# A minibinder against a Flavobacteriaceae WbqC family protein

The target was a WbqC family protein from Flavobacteriaceae.

Target sequence: MKALISLTAFPNLSHYSIYSNFNEVEIEAQGTYQKQTFRNRYDIFGPNGKLPLTIPVIYSSKNKQLYRDVKISNVEKWQSQHLKSLMTAYNSSPFFEYYIDDLMPLFNTTYNFLFEYNLICNETLNACVQIDKDLELTTQFKNQNGATFDFRNLAKLKTVIPYNFKSYTQMFCVKHGFLPNLSILDLLFNEGPNTLNYLEQQTIKTE

Starting binder sequence: MLFDDLDFSGILADPDFRAWVEGLPDSPEIQRMYEKFIERRGLVPESEEEAREILLVFLQQVWQALSPEAREQALEKARRQ

Folding the sequences together gives this model.
Amino acid sequence: MKALISLTAFPNLSHYSIYSNFNEVEIEAQGTYQKQTFRNRYDIFGPNGKLPLTIPVIYSSKNKQLYRDVKISNVEKWQSQHLKSLMTAYNSSPFFEYYIDDLMPLFNTTYNFLFEYNLICNETLNACVQIDKDLELTTQFKNQNGATFDFRNLAKLKTVIPYNFKSYTQMFCVKHGFLPNLSILDLLFNEGPNTLNYLEQQTIKTE
Amino acid sequence: MLFDDLDFSGILADPDFRAWVEGLPDSPEIQRMYEKFIERRGLVPESEEEAREILLVFLQQVWQALSPEAREQALEKARRQ
């Protein structure tokens, strides 16, 4: 069977565990944008604990838009702000130096559409994690019919996560305790070449 | 010299590190990480001996950064290669 997920910004470990545990994964490309979701937000572990980073978008709820049509607001220097936060959080982590140069185009090239940016980010991150799967996009909006495992609700900020995340060493865990289900960036910068092995150990409940 | 701070005897004597290193030729991720290591440091080895010494410095840093559980998983992967 295949899994169906929503495309999110610098996806969290729940999304990446699906990539590693299912042979076929599709990304919902035909849905409408939903604000206050992981579509334009990701969480990292900063010196003061969990730090949400938000990609600003141009969106009006008055006129529902397809996710693919939502534009990034480049009025603010959000890429510089996010990069500064990542350097503060992870510059001293064990594997930051090995991956940051591959990620730099995501922060120094202008992107106009959120979906396109997230797709490029996901492709870049899959290469870093060594996931050998192409991102397959839906061509029609899929209703849940029981033939595909539907994980699109993981894009919601407050979804109950049906995983037991094993702890791993995080830069600030002595001060703040272990923080589960952060962006894949947290795992990548702290576990490096062990990242894929960590993801493959997750047990996913299909119901 | 870049290698003055290395303890080759301690590292080379570690049988787990040696086993991991011996399995590495089939690890494309480690090769890419090495390329980033040398690029960021501007290293251009002037001899085969220097190239090997730089490689050992890199491998030591990766191995020391892995947790004990991650080292065991890396050894299992290396044995399967």

Nothing here rests on a binding experiment; every structure and outcome is a prediction.

## The target's charged residues and nearby contacts

Round 1 made two swaps in the binder, Arg41→Thr and Glu69→Tyr, and the model rated the result far less likely to bind than the starting design. Arg41 had formed a salt bridge with the target's Glu97, while Glu69 had grazed the target's Lys166. The variant could not be placed reliably, so its contacts were unknown. Both swaps removed a charge that complemented the nearby target residue, a plausible cause.

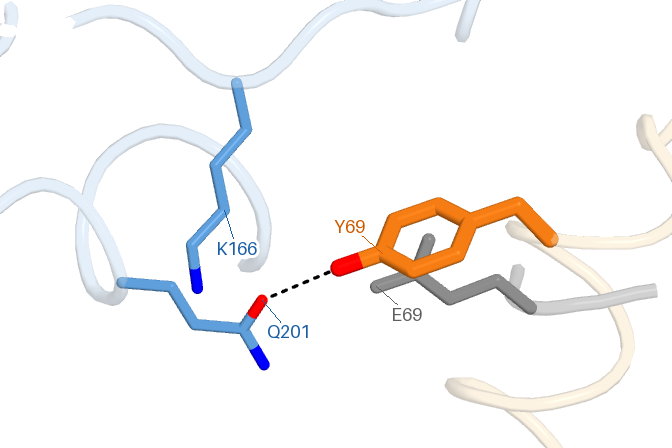
Glu69→Tyr with the target's Lys166 and Gln201, showing the old side chain in gray, the new one in orange and target residues in blue. The close-ups each come from a single predicted structure, whose polar contacts are dashed; the text goes by what most predictions agree on, which may be fewer bonds.

In round 2, Lys36→Arg with Ala70→Leu made binding less likely, by the model. Lys36 had paired with the target's Asp102, and Ala70, on binder helix 5, had rested against the target's Asn194. No dependable binding position emerged. Arginine kept the charge but changed its shape, and leucine added bulk beside a polar residue; either could have been responsible.

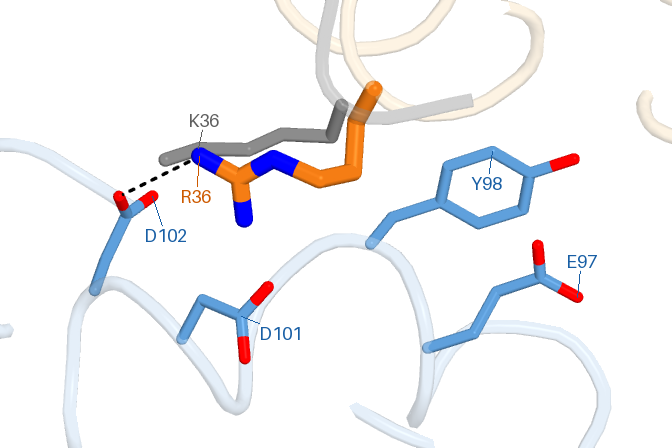
Lys36→Arg with the target's Glu97, Tyr98, Asp101 and Asp102.

Round 3 combined Lys36→Ala and Ala65→Val, and the predicted likelihood of binding fell sharply. The new arrangement was uncertain, but alanine could not have kept Lys36's salt bridge to the target's Asp102. Ala65 had lain against the target's Phe95, where a branched valine may have been too large.

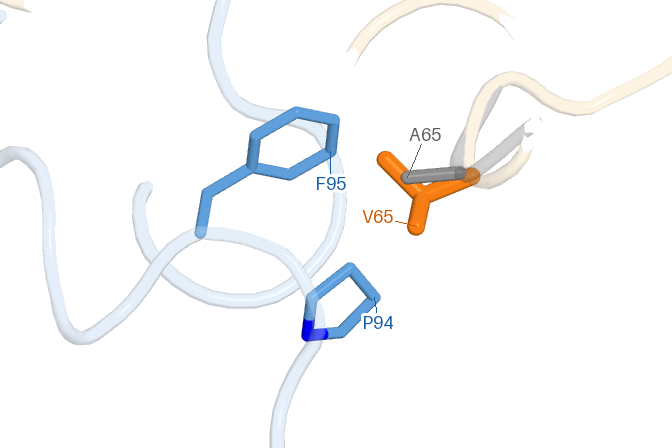
Ala65→Val with the target's Pro94 and Phe95, the variant laid onto the earlier design's pose.

With Arg41→Glu and Glu69→Pro, round 4 was less likely to bind in the model. Neither new residue kept a consistent hold on the target. Beyond losing Arg41's salt bridge, the binder lost Arg40's bridge to the target's Asp101 and Phe58's contact with the target's Tyr98. Its Ser27, Glu29 and Arg32 gained contacts with the target's Gln130, Tyr99 and Ala127 backbone, respectively, suggesting that the binder had shifted. Charge reversal could have contributed, as could proline in helix 5.

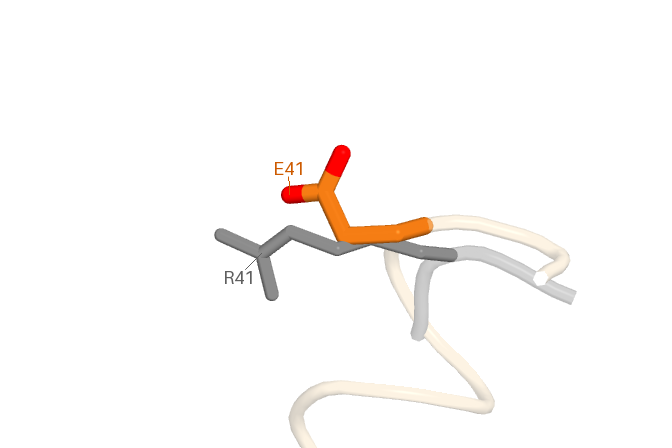
Arg41→Glu, with the old binder laid onto the new pose and no target residue close enough to draw.

## Around the target's Phe95, Tyr98 and Pro193

Round 5, Glu29→Gln with Val62→Pro, came out much less likely to bind, by the model. Glu29 had hydrogen-bonded to the target's Tyr99 and leaned on its Gln130 and Pro193; Val62 had brushed the target's Phe95, Tyr98 and Pro193. The model settled on no clear pose. Proline lacks the backbone NH that a helix needs, so distortion of binder helix 4 seemed the likelier cause.

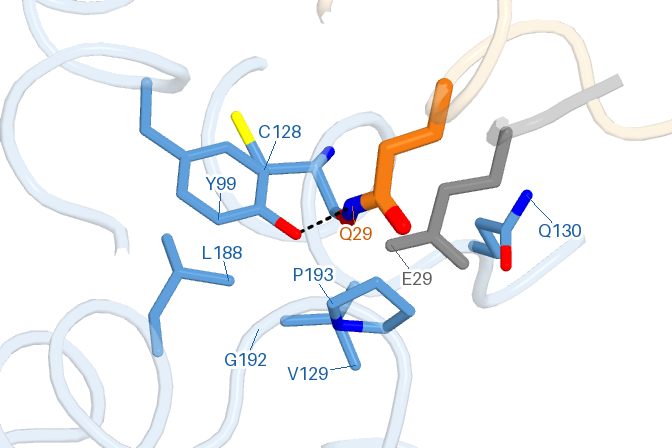
Glu29→Gln with the target's Tyr99, Cys128, Val129, Gln130, Leu188, Gly192 and Pro193.

Phe37→Arg and Gln61→Met followed in round 6, leaving the binder far less likely to bind in the prediction. Phe37 had sat against the target's Tyr98, which Gln61 only skimmed. The variant's placement was unreliable, though trading an aromatic ring for a charged chain may have spoiled the nonpolar surface facing that tyrosine.

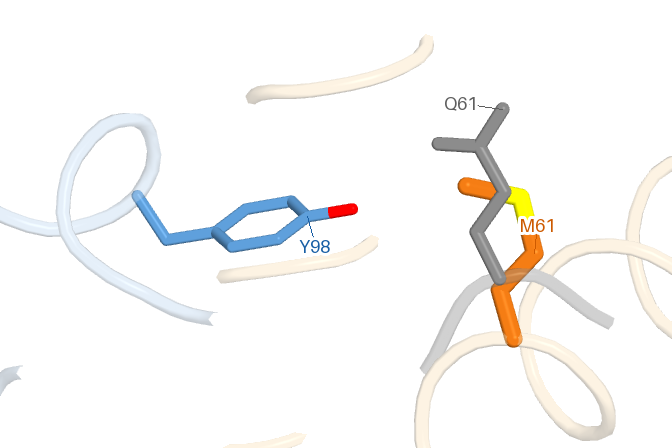
Gln61→Met with the target's Tyr98.

Round 7 tried Arg41→Met and Gln61→Asn, and the modelled chance of binding dropped steeply, with no trustworthy complex. Methionine kept much of arginine's length but had no charge to offer the target's Glu97, while asparagine shortened a side chain that had hardly reached the target's Tyr98. Every replacement of Arg41 had accompanied a decline, suggesting that its charge mattered, although none was tested alone.

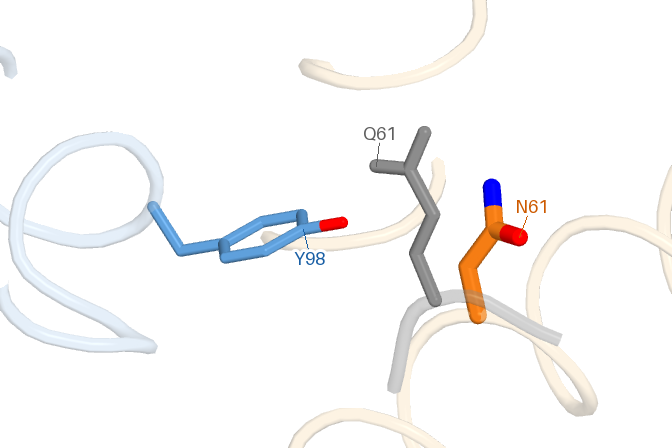
Gln61→Asn with the target's Tyr98.

For round 8, Phe58→Leu plus Leu66→Lys, the model judged binding much less likely. Phe58 had nestled against the target's Tyr98, and Leu66, in a binder loop, against the target's Phe95. The variant found no convincing position. A smaller side chain at one aromatic contact and a charge at the other may have weakened the hydrophobic center of the interface.

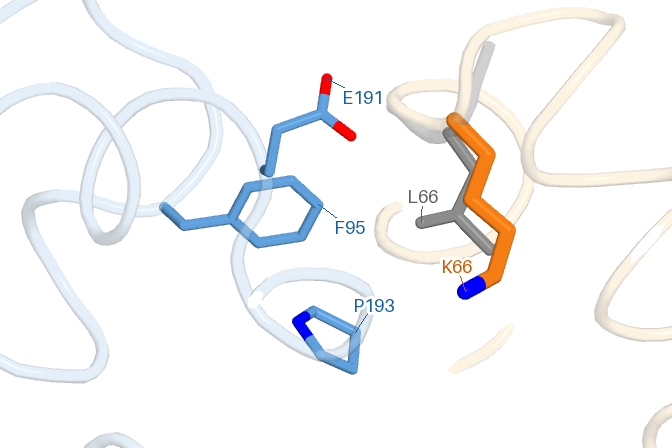
Leu66→Lys with the target's Phe95, Glu191 and Pro193, the variant laid onto the earlier design's pose.

Round 9 paired Ile30→Lys with Ala65→Val and was far less likely to bind, by the model. Ile30 had lightly touched the target's Pro193, and Ala65 had met its Phe95; the new contacts could not be established. As in round 3, valine might have crowded Phe95, but here a lysine in place of a nonpolar residue was another possible cause.

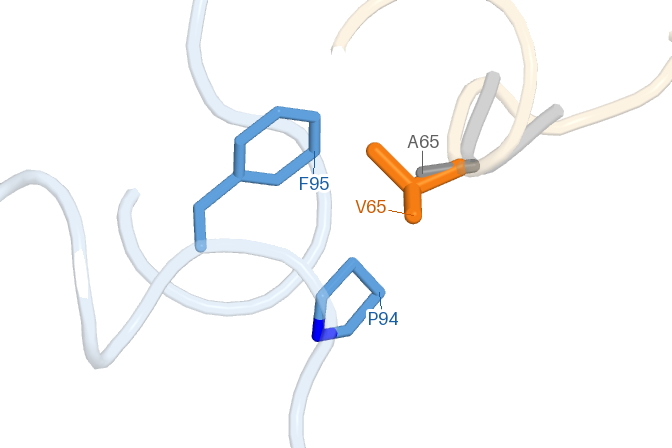
Ala65→Val with the target's Pro94 and Phe95.

Met33→Ile, alone in round 10, left the binder about as likely to bind, by the model. Methionine had contacted the target's Phe95, Tyr98 and Pro193; isoleucine kept the latter two and exchanged Phe95 for Tyr99. The binder's Arg32 gained contact with the target's Ala127 and Cys128, while Glu29 lost its hydrogen bond to the target's Tyr99. This position appeared to accept either hydrophobic shape. The swap was not kept, and the starting sequence remained the working design.

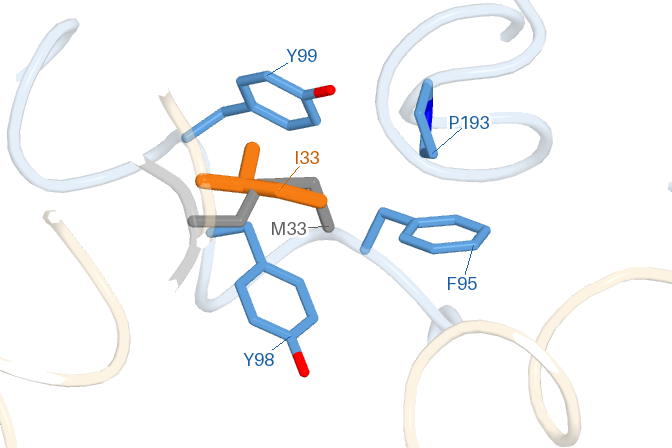
Met33→Ile with the target's Phe95, Tyr98, Tyr99 and Pro193.

## Facing the target's Glu97 and Asp101

In round 11, Arg40→Gly lowered the predicted likelihood of binding. Arginine had lain along the target's Glu97 and formed a salt bridge with its Asp101. Glycine, lacking a side chain, made no lasting contact and may also have loosened binder helix 3.

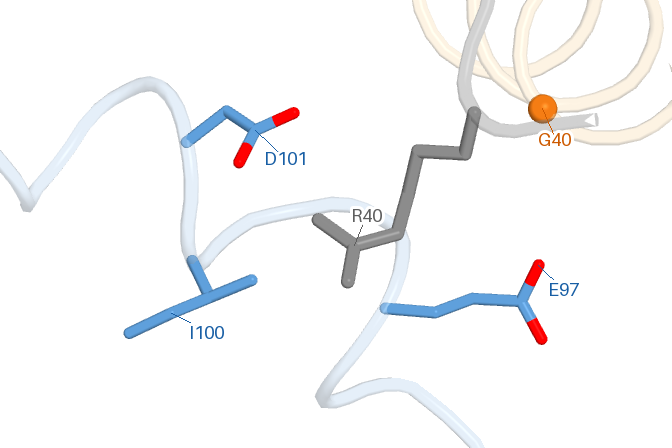
Arg40→Gly with the target's Glu97, Ile100 and Asp101.

Round 12 tested Arg40→Gln, which the model also found less likely to bind than the working design. Glutamine only grazed the target's Glu97, and the bridge to Asp101 was gone. Since glutamine suits helices well, the common cause in rounds 11 and 12 was probably the loss of arginine's charge and reach.

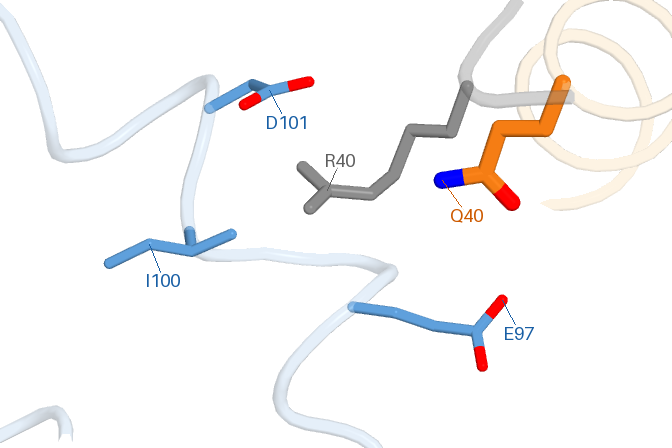
Arg40→Gln with the target's Glu97, Ile100 and Asp101.

Gln61→Arg, in round 13, made the binder more likely to bind, by the model. Where glutamine had skimmed the target's Tyr98, arginine formed a salt bridge with its Glu97. A long, positive side chain seemed to suit this acidic neighbor, offering a pairing unavailable to the methionine and asparagine tried earlier. This variant became the working design.

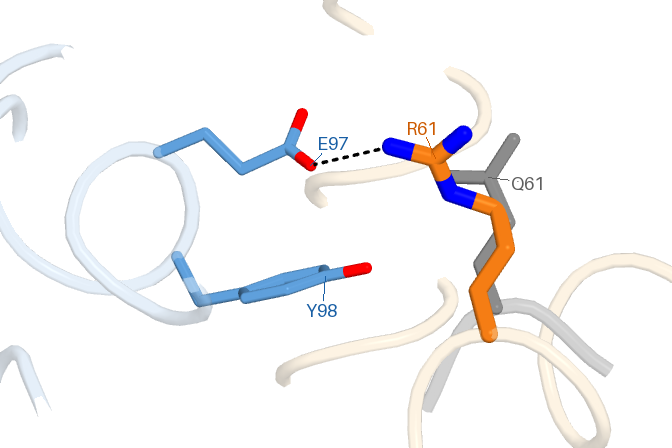
Gln61→Arg with the target's Glu97 and Tyr98.

## The edges of the interface

Round 14 added Glu29→Gln and Ala65→Gly, and binding became more likely in the model. Gln29 kept the hydrogen bond to the target's Tyr99 and the contacts with its Gln130 and Pro193, but exchanged a hydrogen bond to Gln130 for one to the Cys128 backbone. Unlike glutamate, its amide can donate to a backbone carbonyl. Gly65 only brushed the target's Pro94 and Phe95, which alanine had pressed against, perhaps easing a tight fit. The binder's Arg32 lost its hold on the target's Tyr98 backbone and Tyr99. Neither swap could be credited alone, but the result reinforced the suspicion of proline in round 5. Both were carried forward.

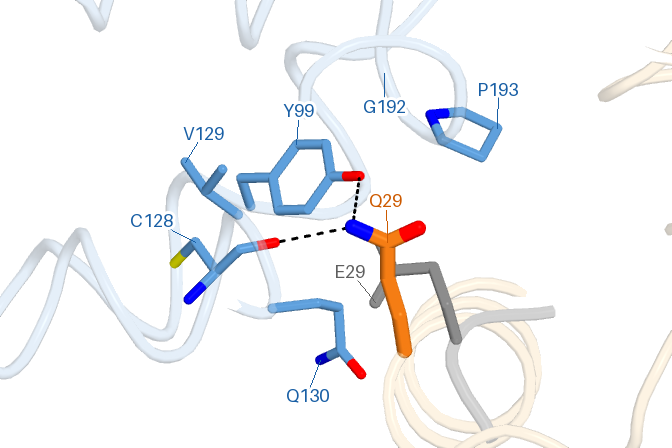
Glu29→Gln with the target's Tyr99, Cys128, Val129, Gln130, Gly192 and Pro193.

Ile38→Leu and Gln73→His, in round 15, gave a binder more likely to bind than the working design, by the model. Position 38 had no regular contact with the target before or after. Gln73 had hydrogen-bonded to the target's Asn194 and Gln201, whereas histidine lay against its Asn197 and hydrogen-bonded there. The ring may have fitted this polar surface better, though an indirect effect of Leu38 could not be excluded. Both swaps were kept.

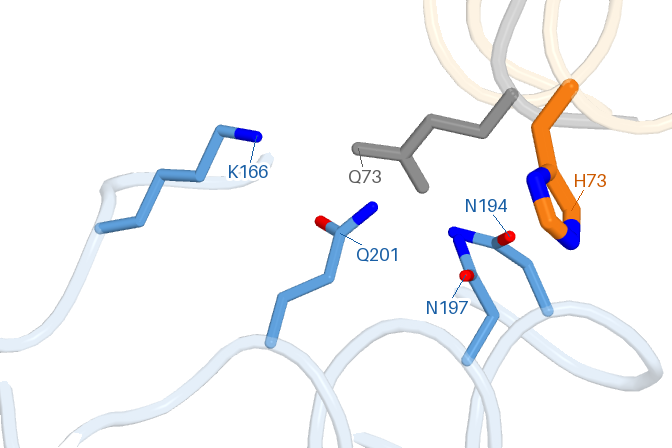
Gln73→His with the target's Lys166, Asn194, Asn197 and Gln201.

## The interface as a whole

The best design came from round 15 and carried Glu29→Gln, Ile38→Leu, Gln61→Arg, Ala65→Gly and Gln73→His. By the model, it was far more likely to bind than the starting design, and its interface was predicted with confidence.

Final binder sequence: MLFDDLDFSGILADPDFRAWVEGLPDSPQIQRMYEKFLERRGLVPESEEEAREILLVFLQRVWQGLSPEAREHALEKARRQ

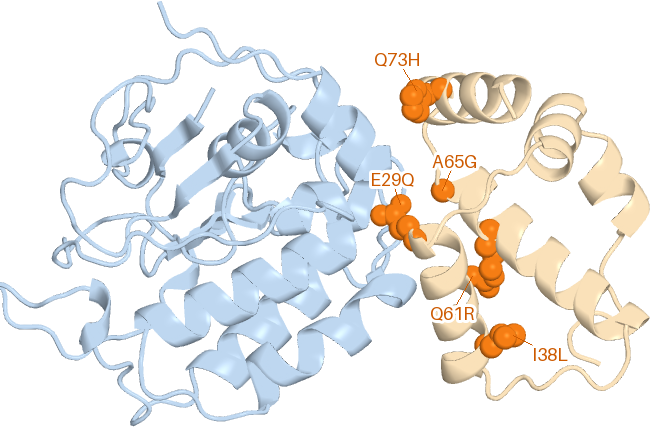
The whole final complex, with the target in pale blue, the binder in pale orange and side chains that differ from the start as orange spheres.

The predictions favored a hydrophobic center, with the binder's Met33, Phe37, Phe58 and Leu66 covering the target's Phe95, Tyr98 and Pro193; isoleucine was also tolerated at 33. Beside it, they favored positive side chains facing the target's acidic helix: Arg32 and Lys36 at Asp102, Arg40 at Asp101, and Arg41 at Glu97. Arg61 helped when introduced, although its bridge to Glu97 was not among the main contacts of the final complex.

At the edges, the preferred binder had Gln29 at the target's Cys128 backbone, Glu69 paired with its Lys166, and His73 against its Asn197, with small residues at 65 and 70. The clearest change to avoid, by the model, was replacing Arg40 with a shorter, neutral residue. Paired swaps also argued, less directly, against removing the charge at 36 or 41, adding charge to the hydrophobic center, enlarging 65 or 70, and putting proline into helices 4 or 5.